# Substitutions in a nanobody designed against L-rhamnose mutarotase

Target, L-rhamnose mutarotase from Clostridia: MERVAFRLKLRPGKKEEYKKMHDEIWPEMLAVLAEAKISNYTIWCSGDDLFGYYEVPDRNHSNRVLASSPVIARWNEVMANIYYPDIDPETGTVREMELMFKYNLTE

Starting nanobody (VHH): QVQLQESGGGLVQPGGSLRLSCAASGSISGLSYMGWYRQAPGKQREPVAISPTPTVTDYAEPVKGRFTISRDNAQNKVYLQMNSLKPEDTAVYYCWLLEGPFTPSSWGQGTQVTVSS

In silico complex, binder last:
Amino acid sequence: MERVAFRLKLRPGKKEEYKKMHDEIWPEMLAVLAEAKISNYTIWCSGDDLFGYYEVPDRNHSNRVLASSPVIARWNEVMANIYYPDIDPETGTVREMELMFKYNLTE
Amino acid sequence: QVQLQESGGGLVQPGGSLRLSCAASGSISGLSYMGWYRQAPGKQREPVAISPTPTVTDYAEPVKGRFTISRDNAQNKVYLQMNSLKPEDTAVYYCWLLEGPFTPSSWGQGTQVTVSS
């Protein structure tokens, strides 16, 4: 099991809209998450900072599913006014967080 | 993976203008993040302009009001109009595309922009 933690940044004043979009998440988005085999997906907010965590059996598979999905592309368009793309300039991708501790996790 | 090719760089005097163009090969989502980064000698690569949609653009502070990004999703192209160029804009400019979260981004080979009298 691979574990992913990542960071995003809310645009000013967009926290409630961000929450609403996820509370009313499109059924197609849930289908994409299932196709990618994403599990235990949580997103946390402190001020304007967003922190996400999810688990996948195979990151290469999940990345291919997400990268090729027109549903994800439509979601990203809607969300572009809600949060900043907090991109790591060395990787050109969303900033990931390093795993520092685990306890009682399955493989 | 999408291949990106920049063009339009060159030597220009301070106060001048250039228009950079980037063509994407292959099929891409018209809703992907596209944009421009630059890398000056001895510095880290930095974002210049990122356009996730035709109406949403994030510009770096030093270029606001002088640079304009635009997209042609039908032809898979992105442009950077650079006006009022300054010596500090001298850098290699890279076209950049991110199609989804946590996927590797696609980068062009870069085009040199030199602002010098």

Residues are numbered sequentially along each chain, not by an antibody scheme. Those labelled "target" belong to the mutarotase, and all others to the binder. Every structure and effect described here is a computed prediction, and none has been checked by experiment.

The site spans a helical stretch including target N63, A67, E77 and A80, strand residues including target F6 and P85, and the target loop from I87 to V94. In the starting model, CDR1 and CDR2 lie around target E77, A80 and P85, and D58 forms a salt bridge with target R11. CDR3 reaches target F6, N63 and A67, and shares the target loop with framework residues Y37 and R45. Each step modifies the best design so far and is compared with it.

## Contacts across CDR1, CDR2 and CDR3

Step 1 introduces S105L in CDR3, where the serine donates or accepts a hydrogen bond at the backbone of target T91. After S105L, the binder is predicted to hold the target more loosely than the starting design does. The model cannot place the variant with confidence, so its contacts are unknown. Leucine may be too bulky this close to the target loop, and it is not kept.

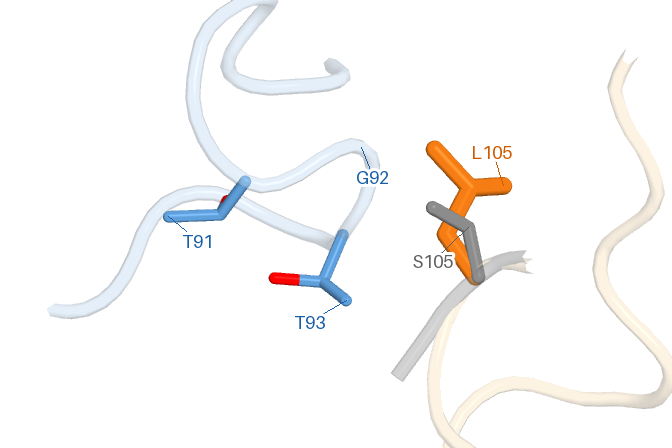
S105L laid onto the earlier design's pose near target T91, G92 and T93, with the old side chain gray, the new one orange and target residues blue. In every panel, a dashed line is a polar contact in that particular model; only those that persist from model to model count as bonds in the text.

Step 2 combines Y33K+T103Q. Y33 in CDR1 rests on target P85, and T103 in CDR3 lies against target N63 and A67. Per the model, the pair probably lowers affinity. No reliable arrangement of the complex emerges. Losing an aromatic ring against proline is a plausible cost, but the two effects cannot be separated, and both substitutions are dropped.

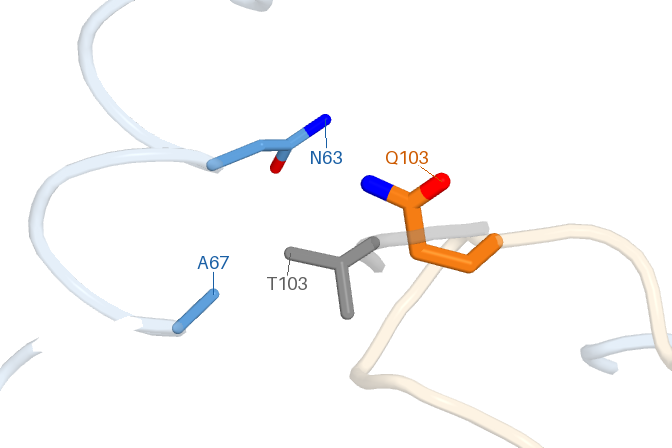
T103Q beside target N63 and A67.

Step 3 tests P52K in CDR2, where the proline contacts target A80. Under P52K, predicted affinity moves downward. The binding geometry again becomes uncertain. A positive charge may sit poorly near target R11 and the largely nonpolar surface beside it, so proline stays.

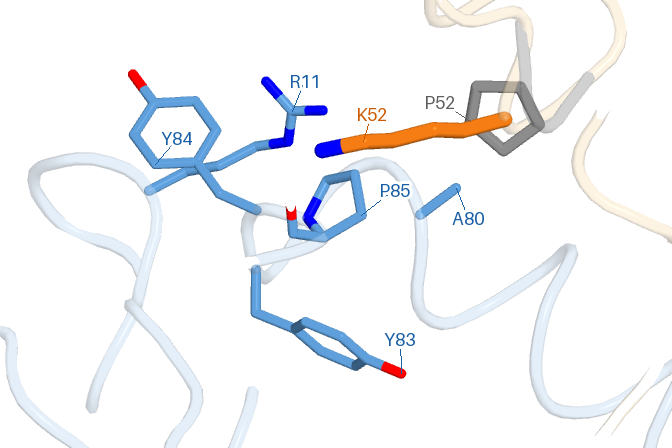
P52K laid onto the earlier design's pose near target R11, A80, Y83, Y84 and P85.

Step 4 makes F102V in CDR3. The phenylalanine touches target F6 and V94, and its backbone hydrogen-bonds to target N63. After F102V, the modelled grip on the target is looser than that of the best design so far. No dependable pose is found. Valine is probably too short to fill this hydrophobic recess, and it is discarded.

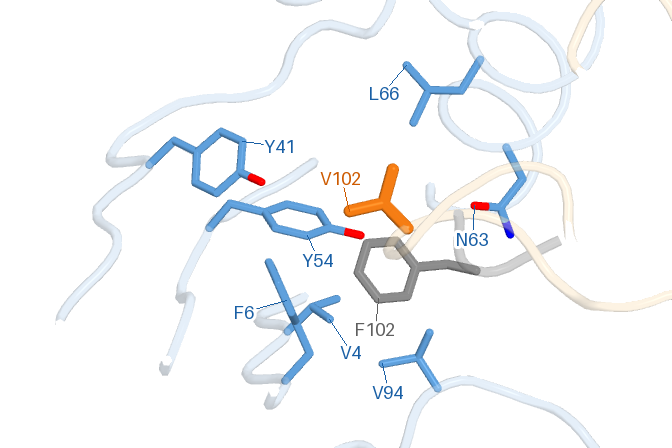
F102V among target V4, F6, Y41, Y54, N63, L66 and V94.

Step 5 introduces V56N in CDR2, replacing a valine that lies against target A80. Per the model, V56N probably leaves affinity about unchanged. The asparagine has no persistent partner on the target, while S105 gains a hydrogen bond to the backbone of target G92. The valine contact appears to contribute little, or its loss is offset. The substitution is not adopted.

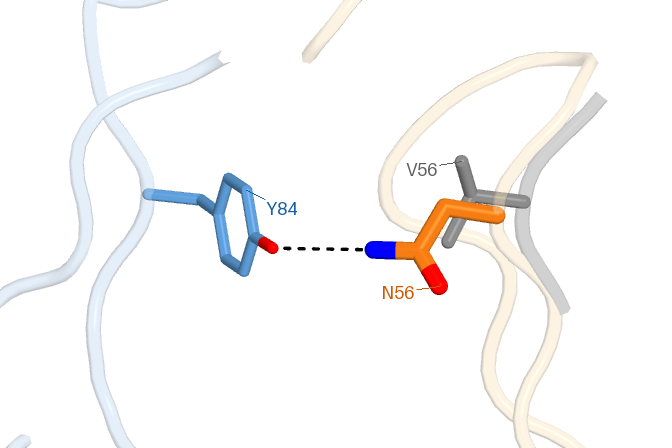
V56N near target Y84, with the old binder laid onto the new pose.

## The CDR3 flanks and neighboring loops

Step 6 tests L98F in CDR3, where leucine only grazes target I87, G92 and T93. Under L98F, computed affinity hardly moves. The ring settles against target P85 and I87, Y33 reaches target A80, and S105 bonds to the backbone of target G92. However, Y37 leaves target P89, and W96 loses its hydrogen bond to target G92. Gains and losses seem to cancel, and leucine is retained.

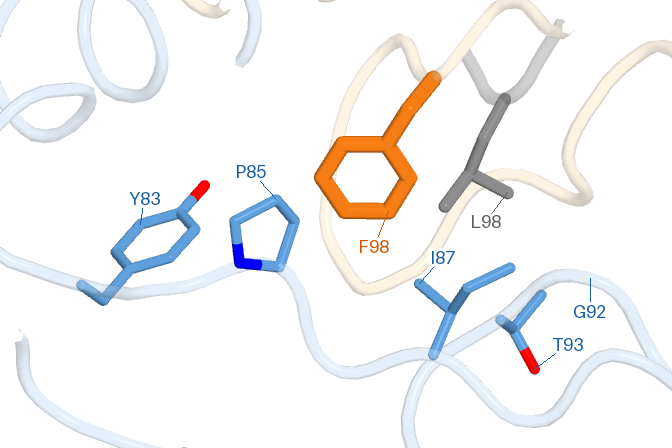
L98F beside target Y83, P85, I87, G92 and T93.

Step 7 combines L98M+S105G, changing that same lightly engaged leucine and the serine bonded to the backbone of target T91. After L98M+S105G, the binder is expected to hold the target more tightly than the best design so far does. M98 nestles against target I87 and T93, and G105 makes a backbone-to-backbone hydrogen bond with target T91. L31 reaches target S68, the T103 backbone bonds to target T93, and W107 meets target P89 as Y37 lets go of it. A flexible hydrophobic chain and a residue with no side chain may together allow a closer fit to the target loop. Neither can be credited alone, and both are carried forward.

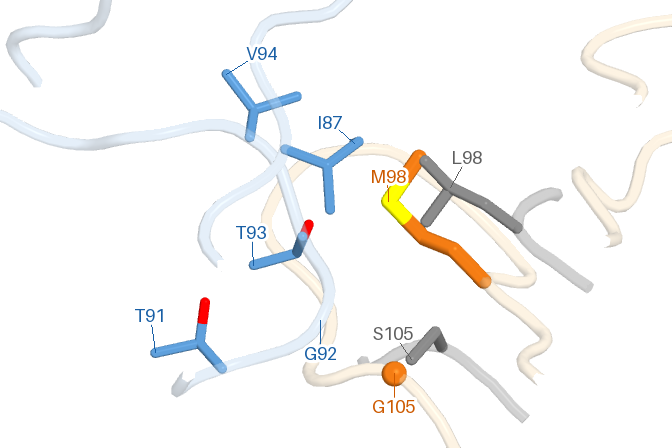
L98M+S105G beside target I87, T91, G92, T93 and V94.

Step 8 introduces P52Y+E99N. In the current model P52 has no consistent target contact, and E99 in CDR3 merely brushes target A67. Per the model, P52Y+E99N probably boosts affinity. Y52 lies against target Y84 and P85, whereas N99 remains as lightly engaged as the glutamate was. Y37 regains target P89 and W107 meets target T91, although the links from L31 to target S68, F102 to target V94 and T103 to target T93 lapse. The new aromatic contact is an attractive explanation, but removing a negative charge could also matter. Both substitutions are kept.

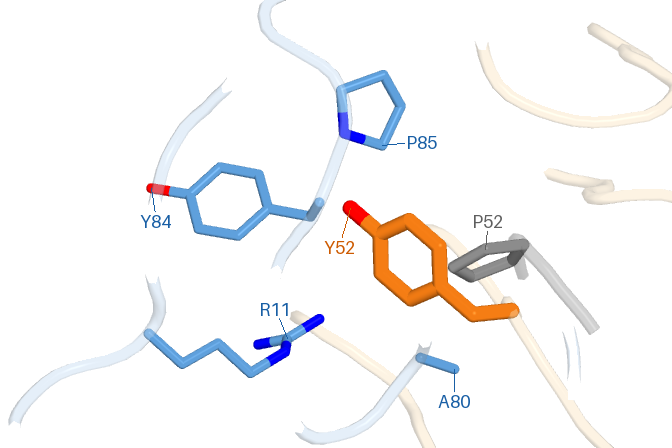
P52Y near target R11, A80, Y84 and P85.

Step 9 combines P101D+G105L in CDR3. P101 lightly touches target N76 and V94, and G105 now pairs its backbone with that of target G92. Under P101D+G105L, predicted affinity falls. D101 only skims target Y83 and V94, and L105 presses against target G92 without the backbone hydrogen bond. A carboxylate in nonpolar surroundings and added bulk at the loop could each be costly. The pair is set aside.

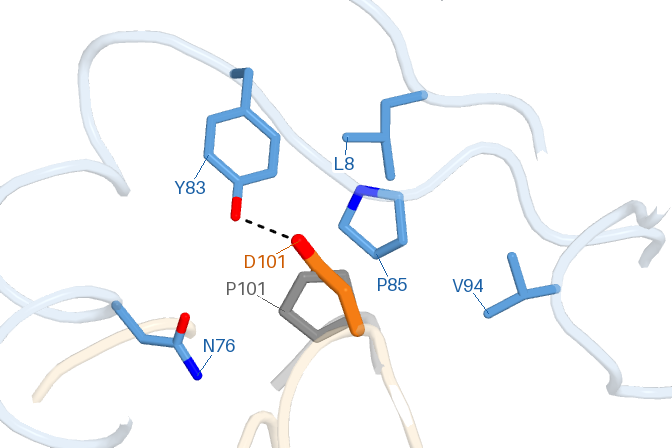
P101D among target L8, N76, Y83, P85 and V94.

Step 10 makes L31G in CDR1, where leucine rests on target A73 and E77. After L31G, the binder is predicted to hold on more tightly than the best design so far. Glycine makes only faint contact with target A73 and N76, so the contacts do not explain the gain. Less crowding against the helix, or greater backbone freedom, is possible. L31G is carried forward.

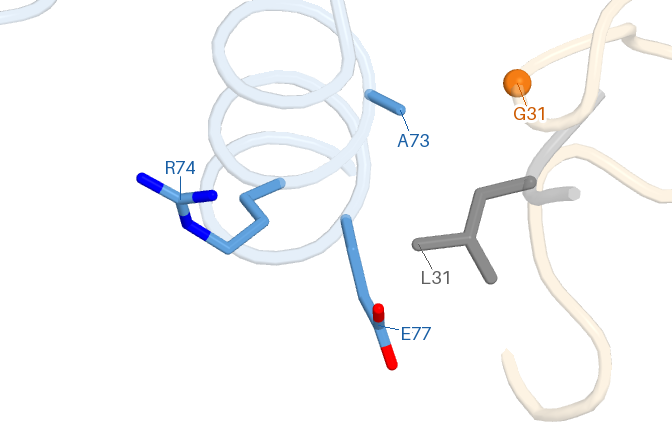
L31G beside target A73, R74 and E77.

Step 11 tests G105L alone, replacing the glycine whose backbone bonds to target G92. Per the model, G105L probably lowers affinity by a large margin. Leucine keeps that bond and contacts target I87 and G92. Around it, however, R45 and W96 lose their hydrogen bonds to the backbones of target P89 and G92, respectively, and W107 separates from target T91. The side chain seems to wedge the target loop away from the binder, which fits both earlier variants with leucine here. Glycine stays.

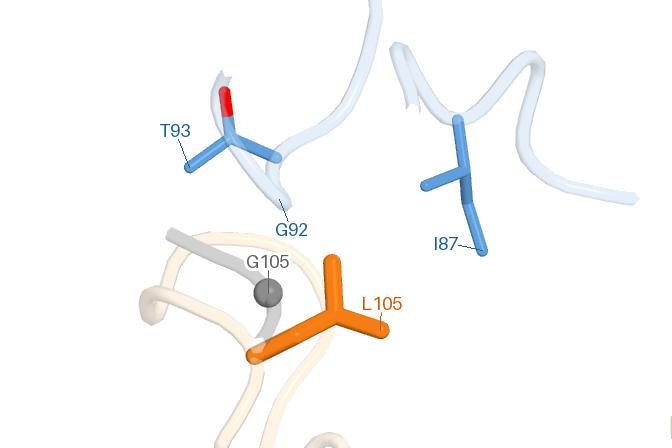
G105L beside target I87, G92 and T93.

Step 12 introduces T103S, removing a methyl group from the threonine that lies against target N63. Under T103S, modelled affinity stays essentially level. Serine makes only glancing contact with target N63, A67 and T93, suggesting that the methyl group adds little. Threonine is retained.

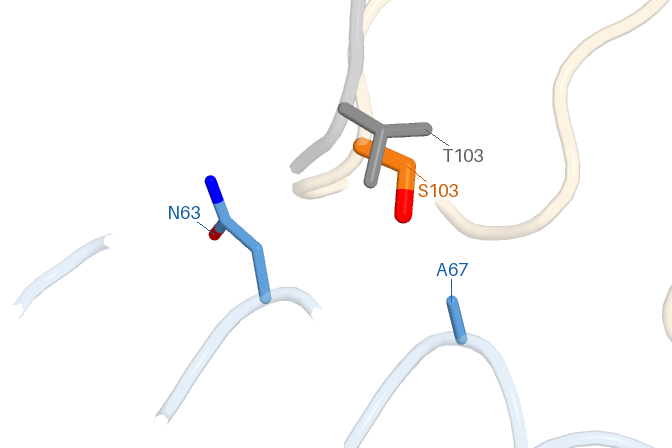
T103S beside target N63 and A67.

Step 13 makes M98Q, where methionine currently contacts target I87 and V94. After M98Q, the expected hold on the target is looser than that of the best design so far. Glutamine just reaches target I87, T93 and V94. The T103 backbone regains its bond to target T93, but R45 loses its bond to target P89 and W107 leaves target T91. As the two side chains are similar in length, the polar amide is the likely mismatch with this hydrophobic patch. Methionine stays.

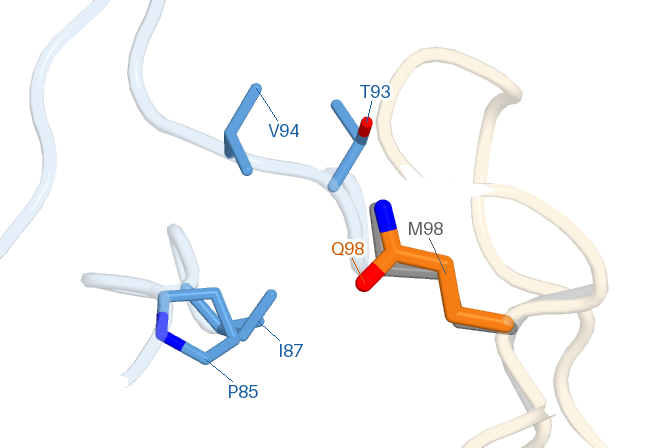
M98Q near target P85, I87, T93 and V94.

## The CDR3 tip and the hydrophobic recess

Step 14 tests F102L. The phenylalanine now sits against target F6, Y54 and L66, with its backbone bonded to target N63. Per the model, F102L probably raises affinity. Leucine keeps the same hydrophobic partners but not the hydrogen bond. The backbones of G31 and N99 each gain a bond to target N76, while M98 loses target V94. Leucine may reach deeper than valine could, yet be compact enough to let the adjacent loops settle. It is carried forward.

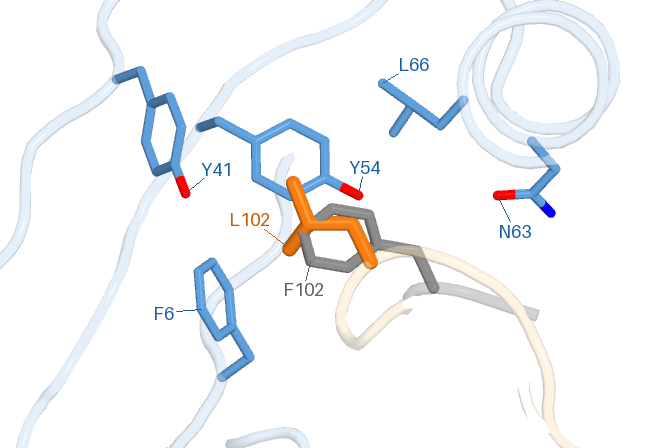
F102L among target F6, Y41, Y54, N63 and L66.

Step 15 introduces L102M, replacing the leucine held by target F6, Y54 and L66. Under L102M, predicted affinity remains about where it was. Methionine keeps target Y54 and L66 and exchanges target F6 for Y41, while Y33 loses contact with target N76. The recess apparently accepts either medium-sized aliphatic chain, and leucine is retained.

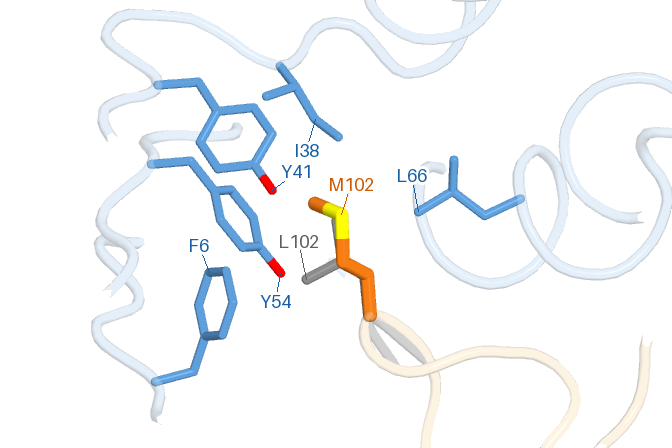
L102M among target F6, I38, Y41, Y54 and L66.

Step 16 combines G30Y+L102W. G30 in CDR1 is in marginal contact with target A73, and L102 meets target F6, Y54 and L66. After G30Y+L102W, the binder is modelled to hold on more loosely than the best design so far. Y30 still only grazes target A73, and W102 keeps target Y54 and L66 but misses F6. G31 and N99 lose their bonds to target N76, and V56 leaves target N81. Tryptophan may be too large for the recess, though the tyrosine could also disturb CDR1. Neither is kept.

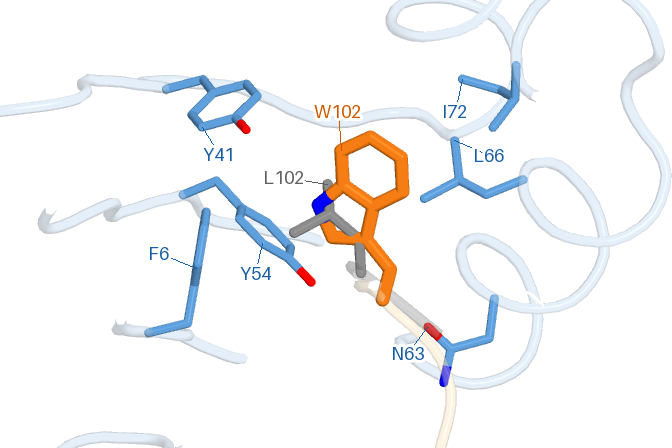
L102W among target F6, Y41, Y54, N63, L66 and I72.

Step 17 makes G100F in CDR3, where glycine has only slight contact with target N76. Per the model, G100F probably strengthens binding. The ring lies against target L66 and I72, the S29 backbone bonds to that of target A67, and P101 engages target L8 and P85. Y52 gives up target P85, and T103 gives up target A67. Phenylalanine likely covers hydrophobic surface that glycine left open, and it is kept.

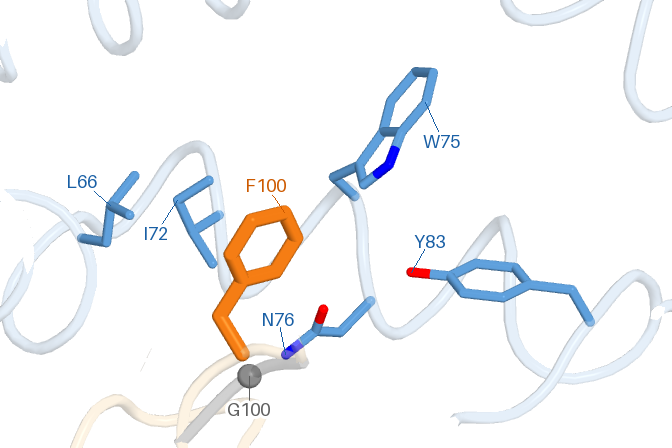
G100F near target L66, I72, W75, N76 and Y83.

## The resulting interface

The best design overall carries L31G+P52Y+L98M+E99N+G100F+F102L+S105G. Its predicted binding is far better than that of the starting nanobody, and its interface is modelled with confidence.

Final sequence: QVQLQESGGGLVQPGGSLRLSCAASGSISGGSYMGWYRQAPGKQREPVAISYTPTVTDYAEPVKGRFTISRDNAQNKVYLQMNSLKPEDTAVYYCWLMNFPLTPGSWGQGTQVTVSS

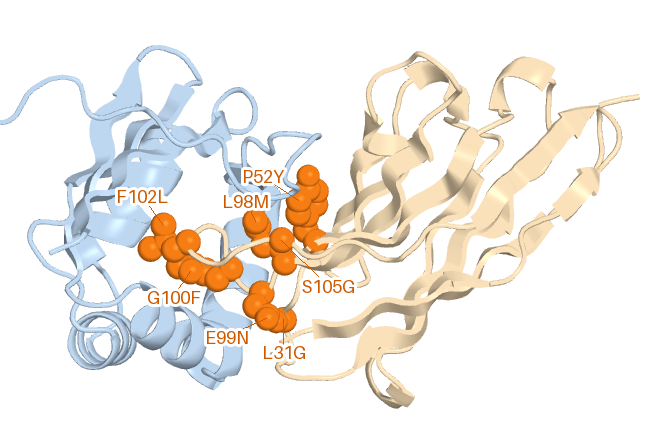
The whole final complex, with the target pale blue, the binder pale orange and side chains that differ from the start as orange spheres.

The predictions favor a hydrophobic CDR3 tip. Position 102 suits leucine or methionine in the recess formed by target F6, Y41, Y54 and L66. Phenylalanine at 100 covers target L66 and I72, and P101 meets target L8, Y83 and P85. Position 98 suits a nonpolar chain such as methionine against target P85, I87 and T93.

At the target loop, the models favor close backbone contact, with glycine at 105 and with Y37, W96 and W107 engaging target P89 through G92. Glycine is also preferred to leucine at 31, where its backbone, like that of N99, bonds to target N76. Y33 on target P85, Y52 on target Y84 and the salt bridge from D58 to target R11 accompany these contacts, though their separate contributions are untested. Positions 56 and 103 tolerate asparagine and serine, respectively.

The predictions argue against leucine at 105, glutamine at 98, lysine at 52 and a side chain as short as valine at 102. Tryptophan at 102, aspartate at 101 and lysine at 33 also warrant caution, although each was tested only alongside another substitution.